# Fitting a minibinder to a DUF1737 domain

How does a helical binder settle onto a surface where oily and charged groups lie side by side? The target, a DUF1737 domain-containing protein from Paracoccaceae, presents strands whose aromatic and aliphatic side chains are interspersed with acids and bases. A partner must cover nonpolar surface while leaving each charge access to water or a compensating group.

Target sequence: MSKIYRFLSEDDTSVFCHKVSDALAKGWELYGSPTQTFDPVKGIMRCGQSVTKDVDAPYTPDMKLGAQ

Starting minibinder, 92 residues: MSKVEIADAVERRVDRFWDDLEDRLDAMKASGSGGSLEDAMRAAEARMVDDLRALWARLSGPQRRTAAISVRTQFGPLEAMAESILRRVRAS

Backbone model:
């Protein structure tokens, strides 16, 4: 079983909370603490959250036994 | 495009990158056909580069600098990935 990674990134608004909640509903798990950084393009704070998810896909090519 | 519109355009592509990666991994599981997590990541990155090149084609020089800042911001701590993508976008 392998883990895949995703970095959720959104403006520091309730939309970030929805983005995280949607990921949790899809089986993602929180990894580490959320981040908050200044977005110099929009002039507001931006939130981030790393999440991981278990998948059945093998990480190594050897599981395919000569595929491609 | 305004700065906010550029940031939003970048965000759609960053979100699509992550969705594309998940879709590729789901497709490998469902079809049973070959592939590795590393191959799926490489393919998703290549598509992200193409998506950003299409966006860059519509932007002025100053707007491209703005978009690059948005890419760096929106990938958060993933600095090496953001810079690799940006390097490939600029090389075209």
């Amino acid at each position: 079983m392998s883990k895949i990674y995703r970095f959720l990134s959104e403006d520091d608004t309730s939309v970030f909370c929805h983005k995280v909640s949607d990921a949790l509903a899809k089986g993602w798990e929180l990894y580490g603490s959320p981040t908050q950084t200044f977005d110099p393009v929009k002039g507001i704070m931006r939130c981030g959250q790393s999440v991981t998810k278990d998948v059945d896909a093998p990480y190594t090519p050897d599981m395919k036994l000569g595929a491609q | 495009m305004s700065k906010v519109e550029i940031a939003d355009a970048v965000e759609r592509r960053v979100d699509r990158f992550w969705d594309d990666l998940e879709d590729r991994l789901d497709a490998m599981k469902a079809s049973g056909s070959g592939g590795s997590l590393e191959d799926a990541m490489r393919a998703a990155e290549a598509r992200m580069v193409d998506d950003l090149r299409a966006l860059w084609a519509r932007l002025s020089g100053p707007q491209r600098r703005t978009a690059a800042i948005s890419v760096r911001t929106q990938f958060g701590p993933l600095e090496a990935m953001a810079e690799s993508i940006l390097r490939r976008v600029r090389a075209s």

All structures and binding effects here are computed, not measured.

In the starting model, the binder's first helix runs past target K42, K19, R6 and I4. Its third helix meets target D39, P40 and V41, and the following loop rests on target Y5 and F7. Each mutant is made from the best design so far, called the parent, and edits always refer to the binder.

## L25M and I69Y

Might the L25M, I69Y mutant be expected to bind the target more poorly?

Prediction: Yes, poorer binding is expected.

In the first helix, binder L25 lies against target I4, and methionine keeps that contact while also reaching V55. In the third helix, tyrosine at 69 covers target P40 and V41, as isoleucine does. The contacts do not explain the loss, and neither edit can be blamed alone. Both are dropped.

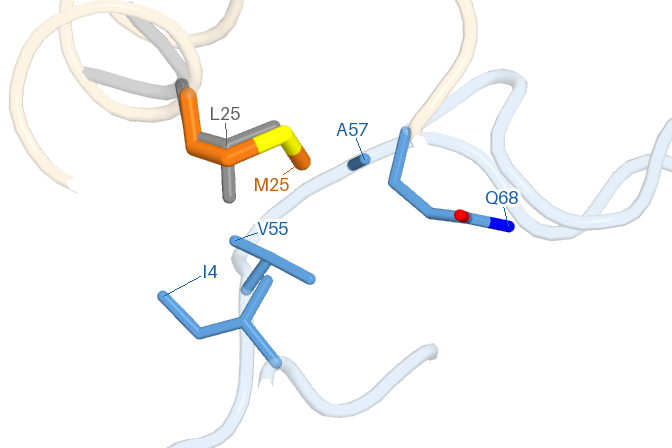
L25M beside target I4 and V55, with the old side chain gray, the new one orange and target residues blue. Throughout, dashed lines are the polar contacts of just the one model drawn; only those that persist from model to model count as bonds in the text.

## W18V

Would W18V be a gain or a loss for binding to the target?

Prediction: A large loss.

Binder W18, in the first helix, spreads across target Y5, R6 and F7 and hydrogen-bonds to the F7 backbone. With valine, no reliable bound arrangement emerges. A small branched side chain offers neither the broad indole face nor its NH donor, which probably accounts for the damage. Tryptophan stays.

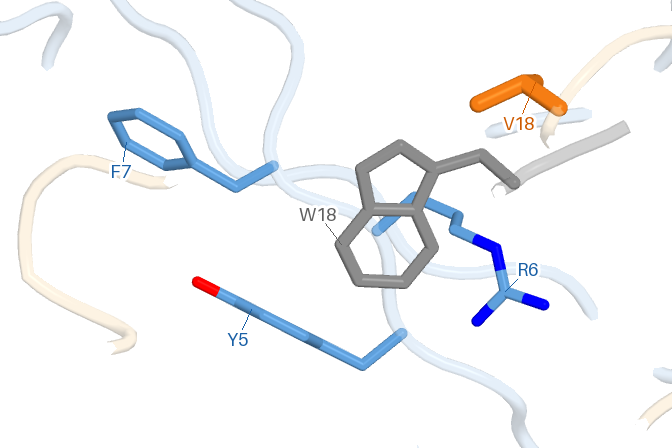
W18V with target Y5, R6 and F7.

## A7F and G35A

Were the binder to carry A7F and G35A, how would it fare against the target?

Prediction: Likely far worse than the parent.

Binder A7 sits against target K42 from the first helix, while loop residue G35 only grazes target P58. The mutant cannot be placed with confidence. Phenylalanine might crowd the lysine, or alanine might restrict a loop that needs glycine's flexibility, but the pair cannot separate these ideas. Neither edit is kept.

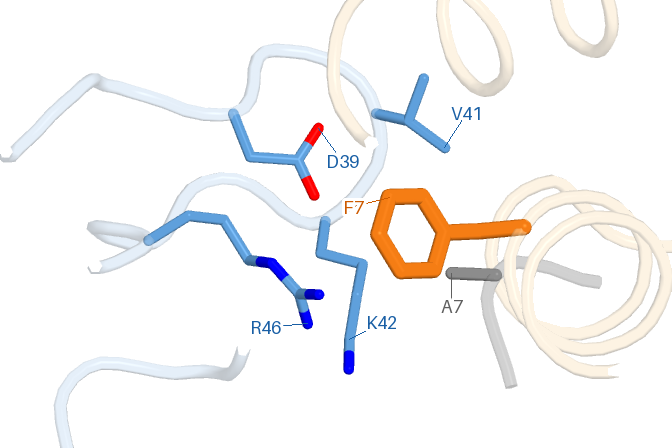
A7F among target D39, V41, K42 and R46.

## E22Y

Is E22Y deleterious to binding of the target?

Prediction: Yes, strongly deleterious.

Binder E22, in the first helix, leans on target W28 and forms a salt bridge with K53. Tyrosine might seem a natural neighbour for tryptophan, yet it leaves the binding geometry uncertain. Losing the negative charge, adding a rigid ring, or both could be responsible. The parent stands.

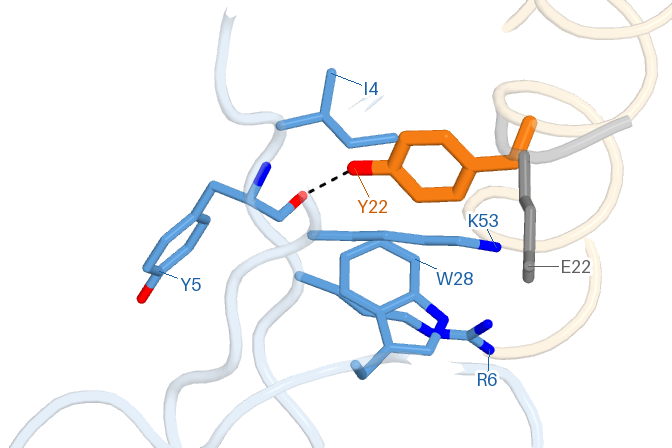
E22Y near target R6, W28 and K53.

## L78E

How would you characterise the impact of L78E on the bound state?

Prediction: The bound state is destabilised.

Binder L78, in the loop after the third helix, rests on target Y5. Glutamate still reaches that ring, but other contacts change: binder W18 trades its packing on target Y5 and F7 for W28, and binder D19 loses its salt bridge to target R6. A carboxylate is costly to remove from water, so it plausibly suits this aromatic surface less well. Leucine is retained.

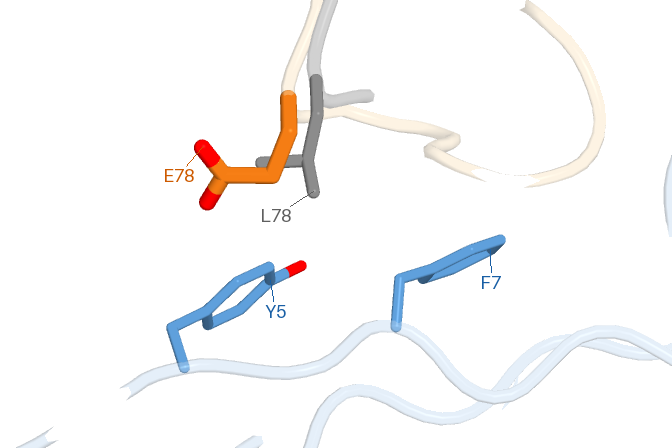
L78E beside target Y5 and F7.

## P77M

In which direction does P77M shift affinity for the target?

Prediction: Downward; affinity likely drops.

Binder P77 sets its ring against target F7 from the same loop. Proline stacks well on aromatic rings and also constrains the backbone. Flexible methionine may give up either benefit, although its model is too uncertain to show which. The edit is discarded.

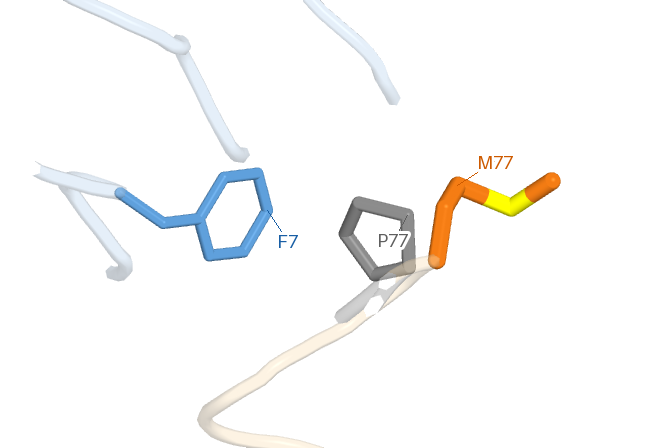
P77M next to target F7.

## E22F

Might the E22F mutant be expected to bind more poorly?

Prediction: Yes, much poorer binding is expected.

Like tyrosine, phenylalanine removes the charge that pairs with target K53 beside W28, and it too yields no dependable complex. Since both rings fare badly, tyrosine's hydroxyl is unlikely to be the cause. Lost charge and added bulk both remain candidates, and binder E22 stays.

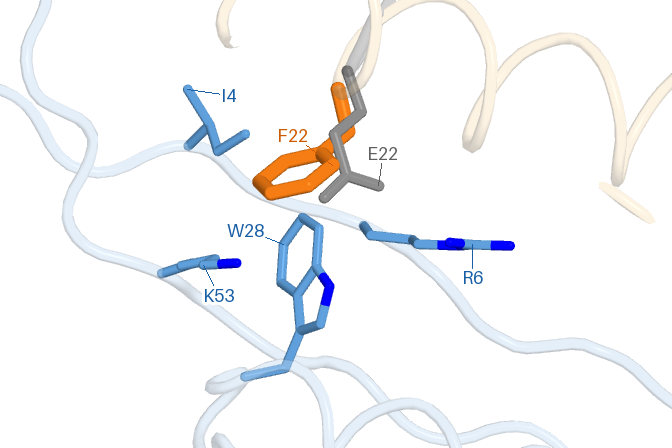
E22F with target I4, R6, W28 and K53.

## W18F and S70V

Would W18F together with S70V be a gain or a loss for binding?

Prediction: A loss.

Binder F18 still lies on target R6 but lacks tryptophan's packing on Y5 and F7 and its backbone hydrogen bond. In the third helix, valine at 70 presses on target V41, which serine only brushes. Among wider changes, binder E11 switches from target K19 to K42, while binder I69 and T73 leave target P40 and D39, respectively. Losing the indole is a plausible cause that agrees with W18V, though S70V may contribute. Neither is carried forward.

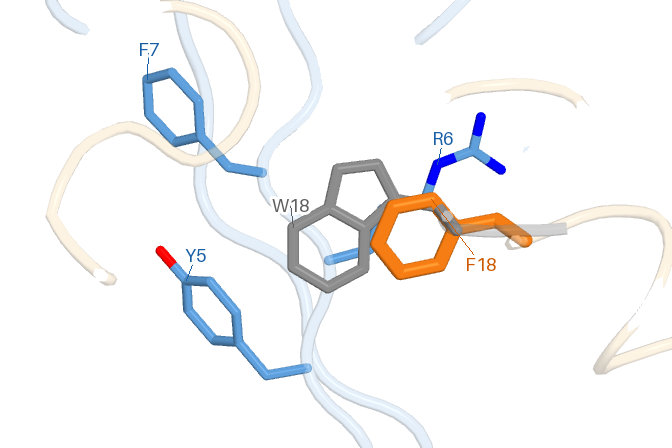
W18F against target Y5, R6 and F7.

## G76W and L78G

Were the binder to carry G76W and L78G, how would it fare relative to the parent?

Prediction: Likely far worse.

In the parent's loop, G76 skims target F7 and L78 covers target Y5. The mutant has no trustworthy placement on the target. Removing leucine presumably sacrifices packing, while tryptophan may not fit where glycine sits, but their shares are unknown. The parent is unchanged.

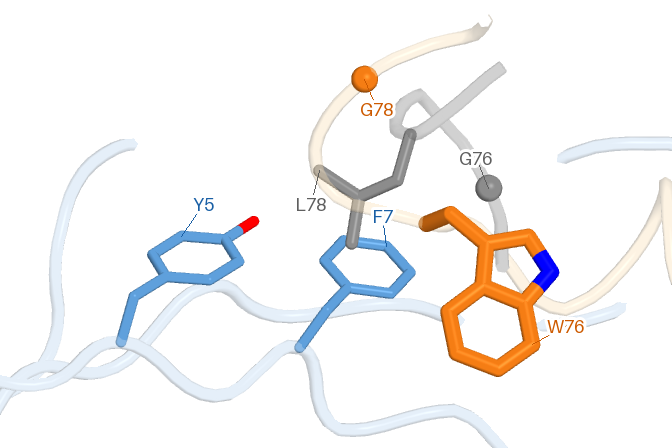
G76W and L78G with target Y5 and F7.

## G34S

Is G34S deleterious to binding?

Prediction: No, it is about neutral.

Binder G34, in the loop after the first helix, makes no lasting contact with the target. Serine just reaches target Y59, apparently too lightly to matter. Glycine is kept.

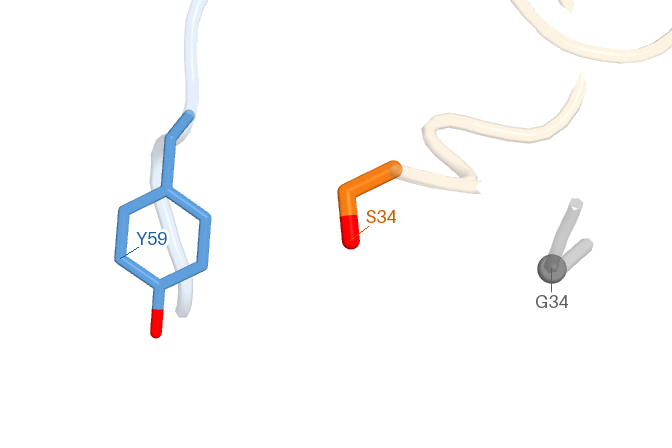
G34S near target Y59, with the old binder laid onto the new pose.

## K29I

What impact does K29I have on the bound state?

Prediction: Its stability is essentially unaltered.

Late in the first helix, binder K29 lies along target D56, whereas isoleucine meets V55. One peripheral contact seems to substitute for another, and the edit is not adopted.

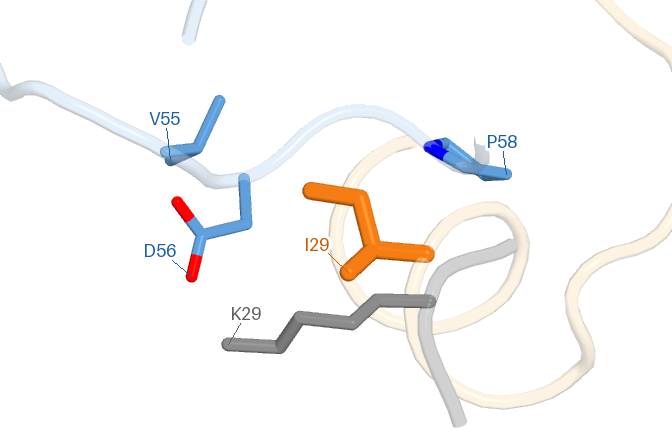
K29I beside target V55, D56 and P58.

## E11S

Which way does E11S shift affinity for the target?

Prediction: Upward; affinity likely rises.

Binder E11, in the first helix, forms salt bridges with target K19 and R46 but also lies close to the negative target E10. Serine gives up those bridges and only brushes R46. Relief from repulsion, perhaps with a smaller cost of shedding water, appears to outweigh the lost attraction. A salt bridge is best judged together with its neighbours. This mutant becomes the parent.

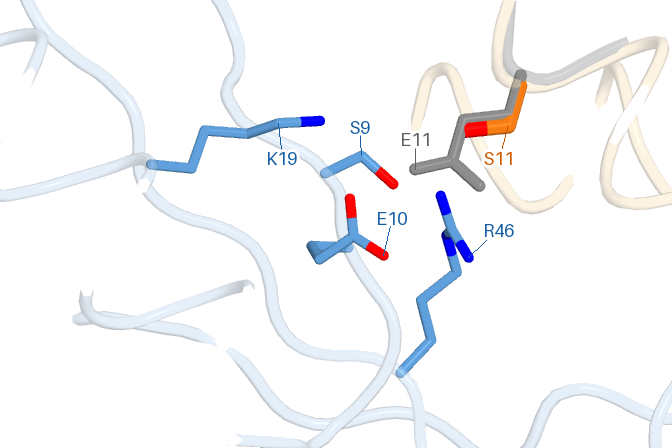
E11S among target S9, E10, K19 and R46.

## D51E

Might D51E be expected to weaken binding?

Prediction: No; binding should be similar.

Binder position 51 is in the second helix, and neither acid makes a persistent contact with the target. The edit preserves the charge and adds only a methylene group. The E11S parent continues without it.

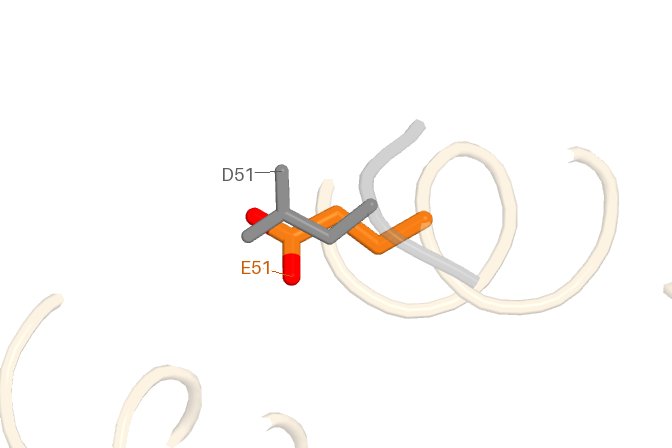
D51E, with no target residue close enough to be drawn.

## T73L

Would T73L be a gain or a loss for binding?

Prediction: A gain.

Binder T73, in the third helix, touches target D39. Leucine keeps that contact and extends to T37 and R46. Binder S11 also gains a hydrogen bond to target R46, while the backbone hydrogen bond between binder Q74 and target S9 disappears. Even polar and charged residues have carbon-rich stretches, and leucine probably helps by covering them. T73L joins E11S in the parent.

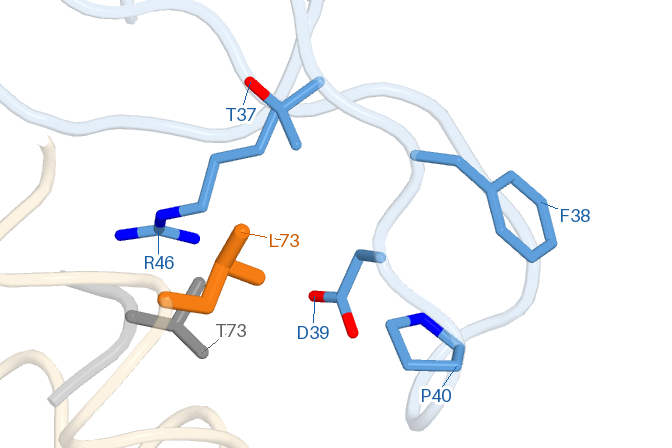
T73L with target T37, D39 and R46.

## V4S and T66Y

Were the binder to carry V4S and T66Y, how would it fare against the target?

Prediction: Likely better than the parent.

Early in the first helix, binder position 4 only grazes target K42, whether valine or serine. In the third helix, tyrosine at 66 rests on target V41, as threonine does, and the binder shifts on the target. The ring may cover the valine more fully, but the contacts do not settle the cause, and neither edit can take sole credit. Both enter the parent.

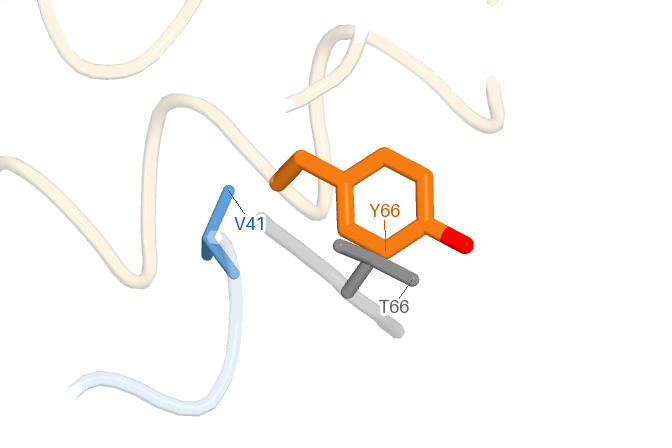
T66Y beside target V41.

## R53A and L78N

Is the combination of R53A and L78N deleterious to binding?

Prediction: Yes, deleterious.

Binder position 53, in the second helix, has no sustained target contact before or after. Asparagine at 78 loses leucine's hold on target Y5. Elsewhere, binder D19, L25 and L73 part from target R6, I4 and T37, respectively, although binder E22 gains a hydrogen bond to target W28. Suspicion falls on the loop edit, but this pair alone cannot establish that. Both edits are dropped.

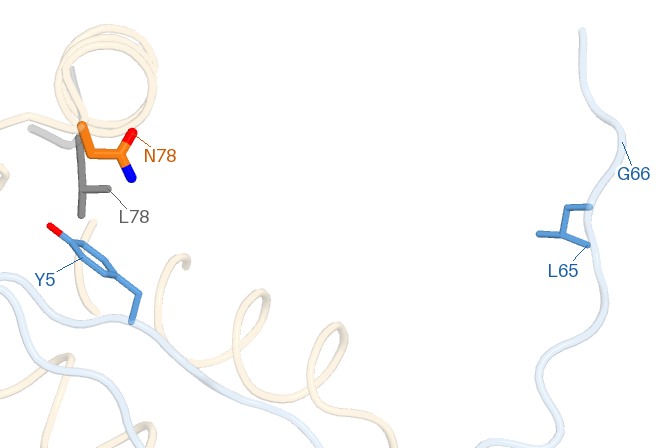
L78N in the double mutant, with target Y5, L65 and G66.

## L78N

How would you characterise the impact of L78N alone on the bound state?

Prediction: The bound state is greatly destabilised.

Contact with target Y5 again vanishes. Binder D19 and E22 lose salt bridges to target R6, and binder L25 leaves target I4. New polar links, from binder D15 to target R6 and from binder E22 to target K26 and W28, evidently do not compensate. L78N is thus sufficient for a predicted loss, though the contacts do not explain why it is milder alongside R53A. Together with L78E, this suggests that the position needs nonpolar packing. The parent stands.

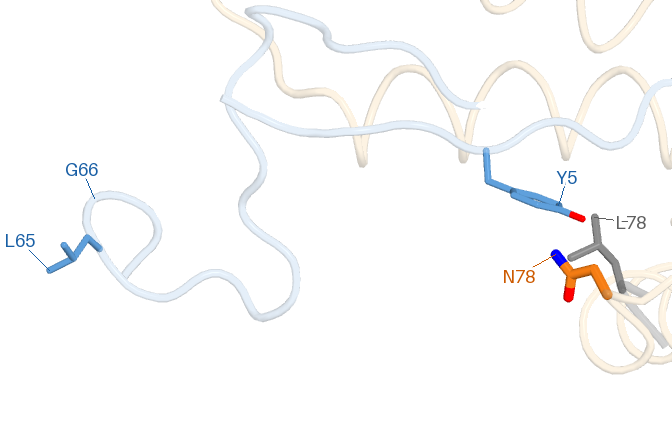
L78N alone, with target Y5, L65 and G66.

## The resulting design

The best design carries V4S, E11S, T66Y and T73L. It has a confidently modelled interface and is predicted to bind far better than the start.

Final sequence: MSKSEIADAVSRRVDRFWDDLEDRLDAMKASGSGGSLEDAMRAAEARMVDDLRALWARLSGPQRRYAAISVRLQFGPLEAMAESILRRVRAS

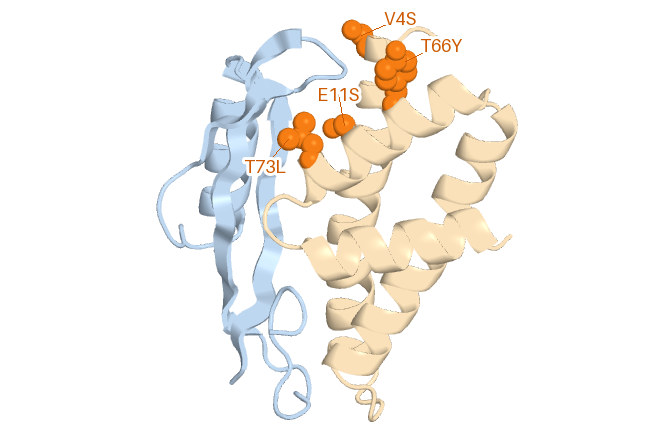
The whole final complex, with the target pale blue, the binder pale orange and side chains that differ from the start as orange spheres.

## What this target wants from a binder

The predictions favor a close fit over the target strand bearing Y5, R6 and F7. On the binder, that means tryptophan at 18, proline at 77 and a nonpolar side chain such as leucine at 78. They also favor glutamate over an aromatic ring at binder position 22, facing target K53.

Near target E10 and R46, small neutral serine is preferred to glutamate at binder position 11, and leucine at 73 supplies broader packing. Binder Y66, on target V41, is favored together with S4, although their separate effects are unknown. The edits at binder positions 29, 34 and 51 make little predicted difference.

The predictions argue against shrinking binder W18, placing a ring at 22, exchanging P77 for methionine, making 78 polar or charged, and keeping an acid at 11 beside target E10, even when it forms salt bridges.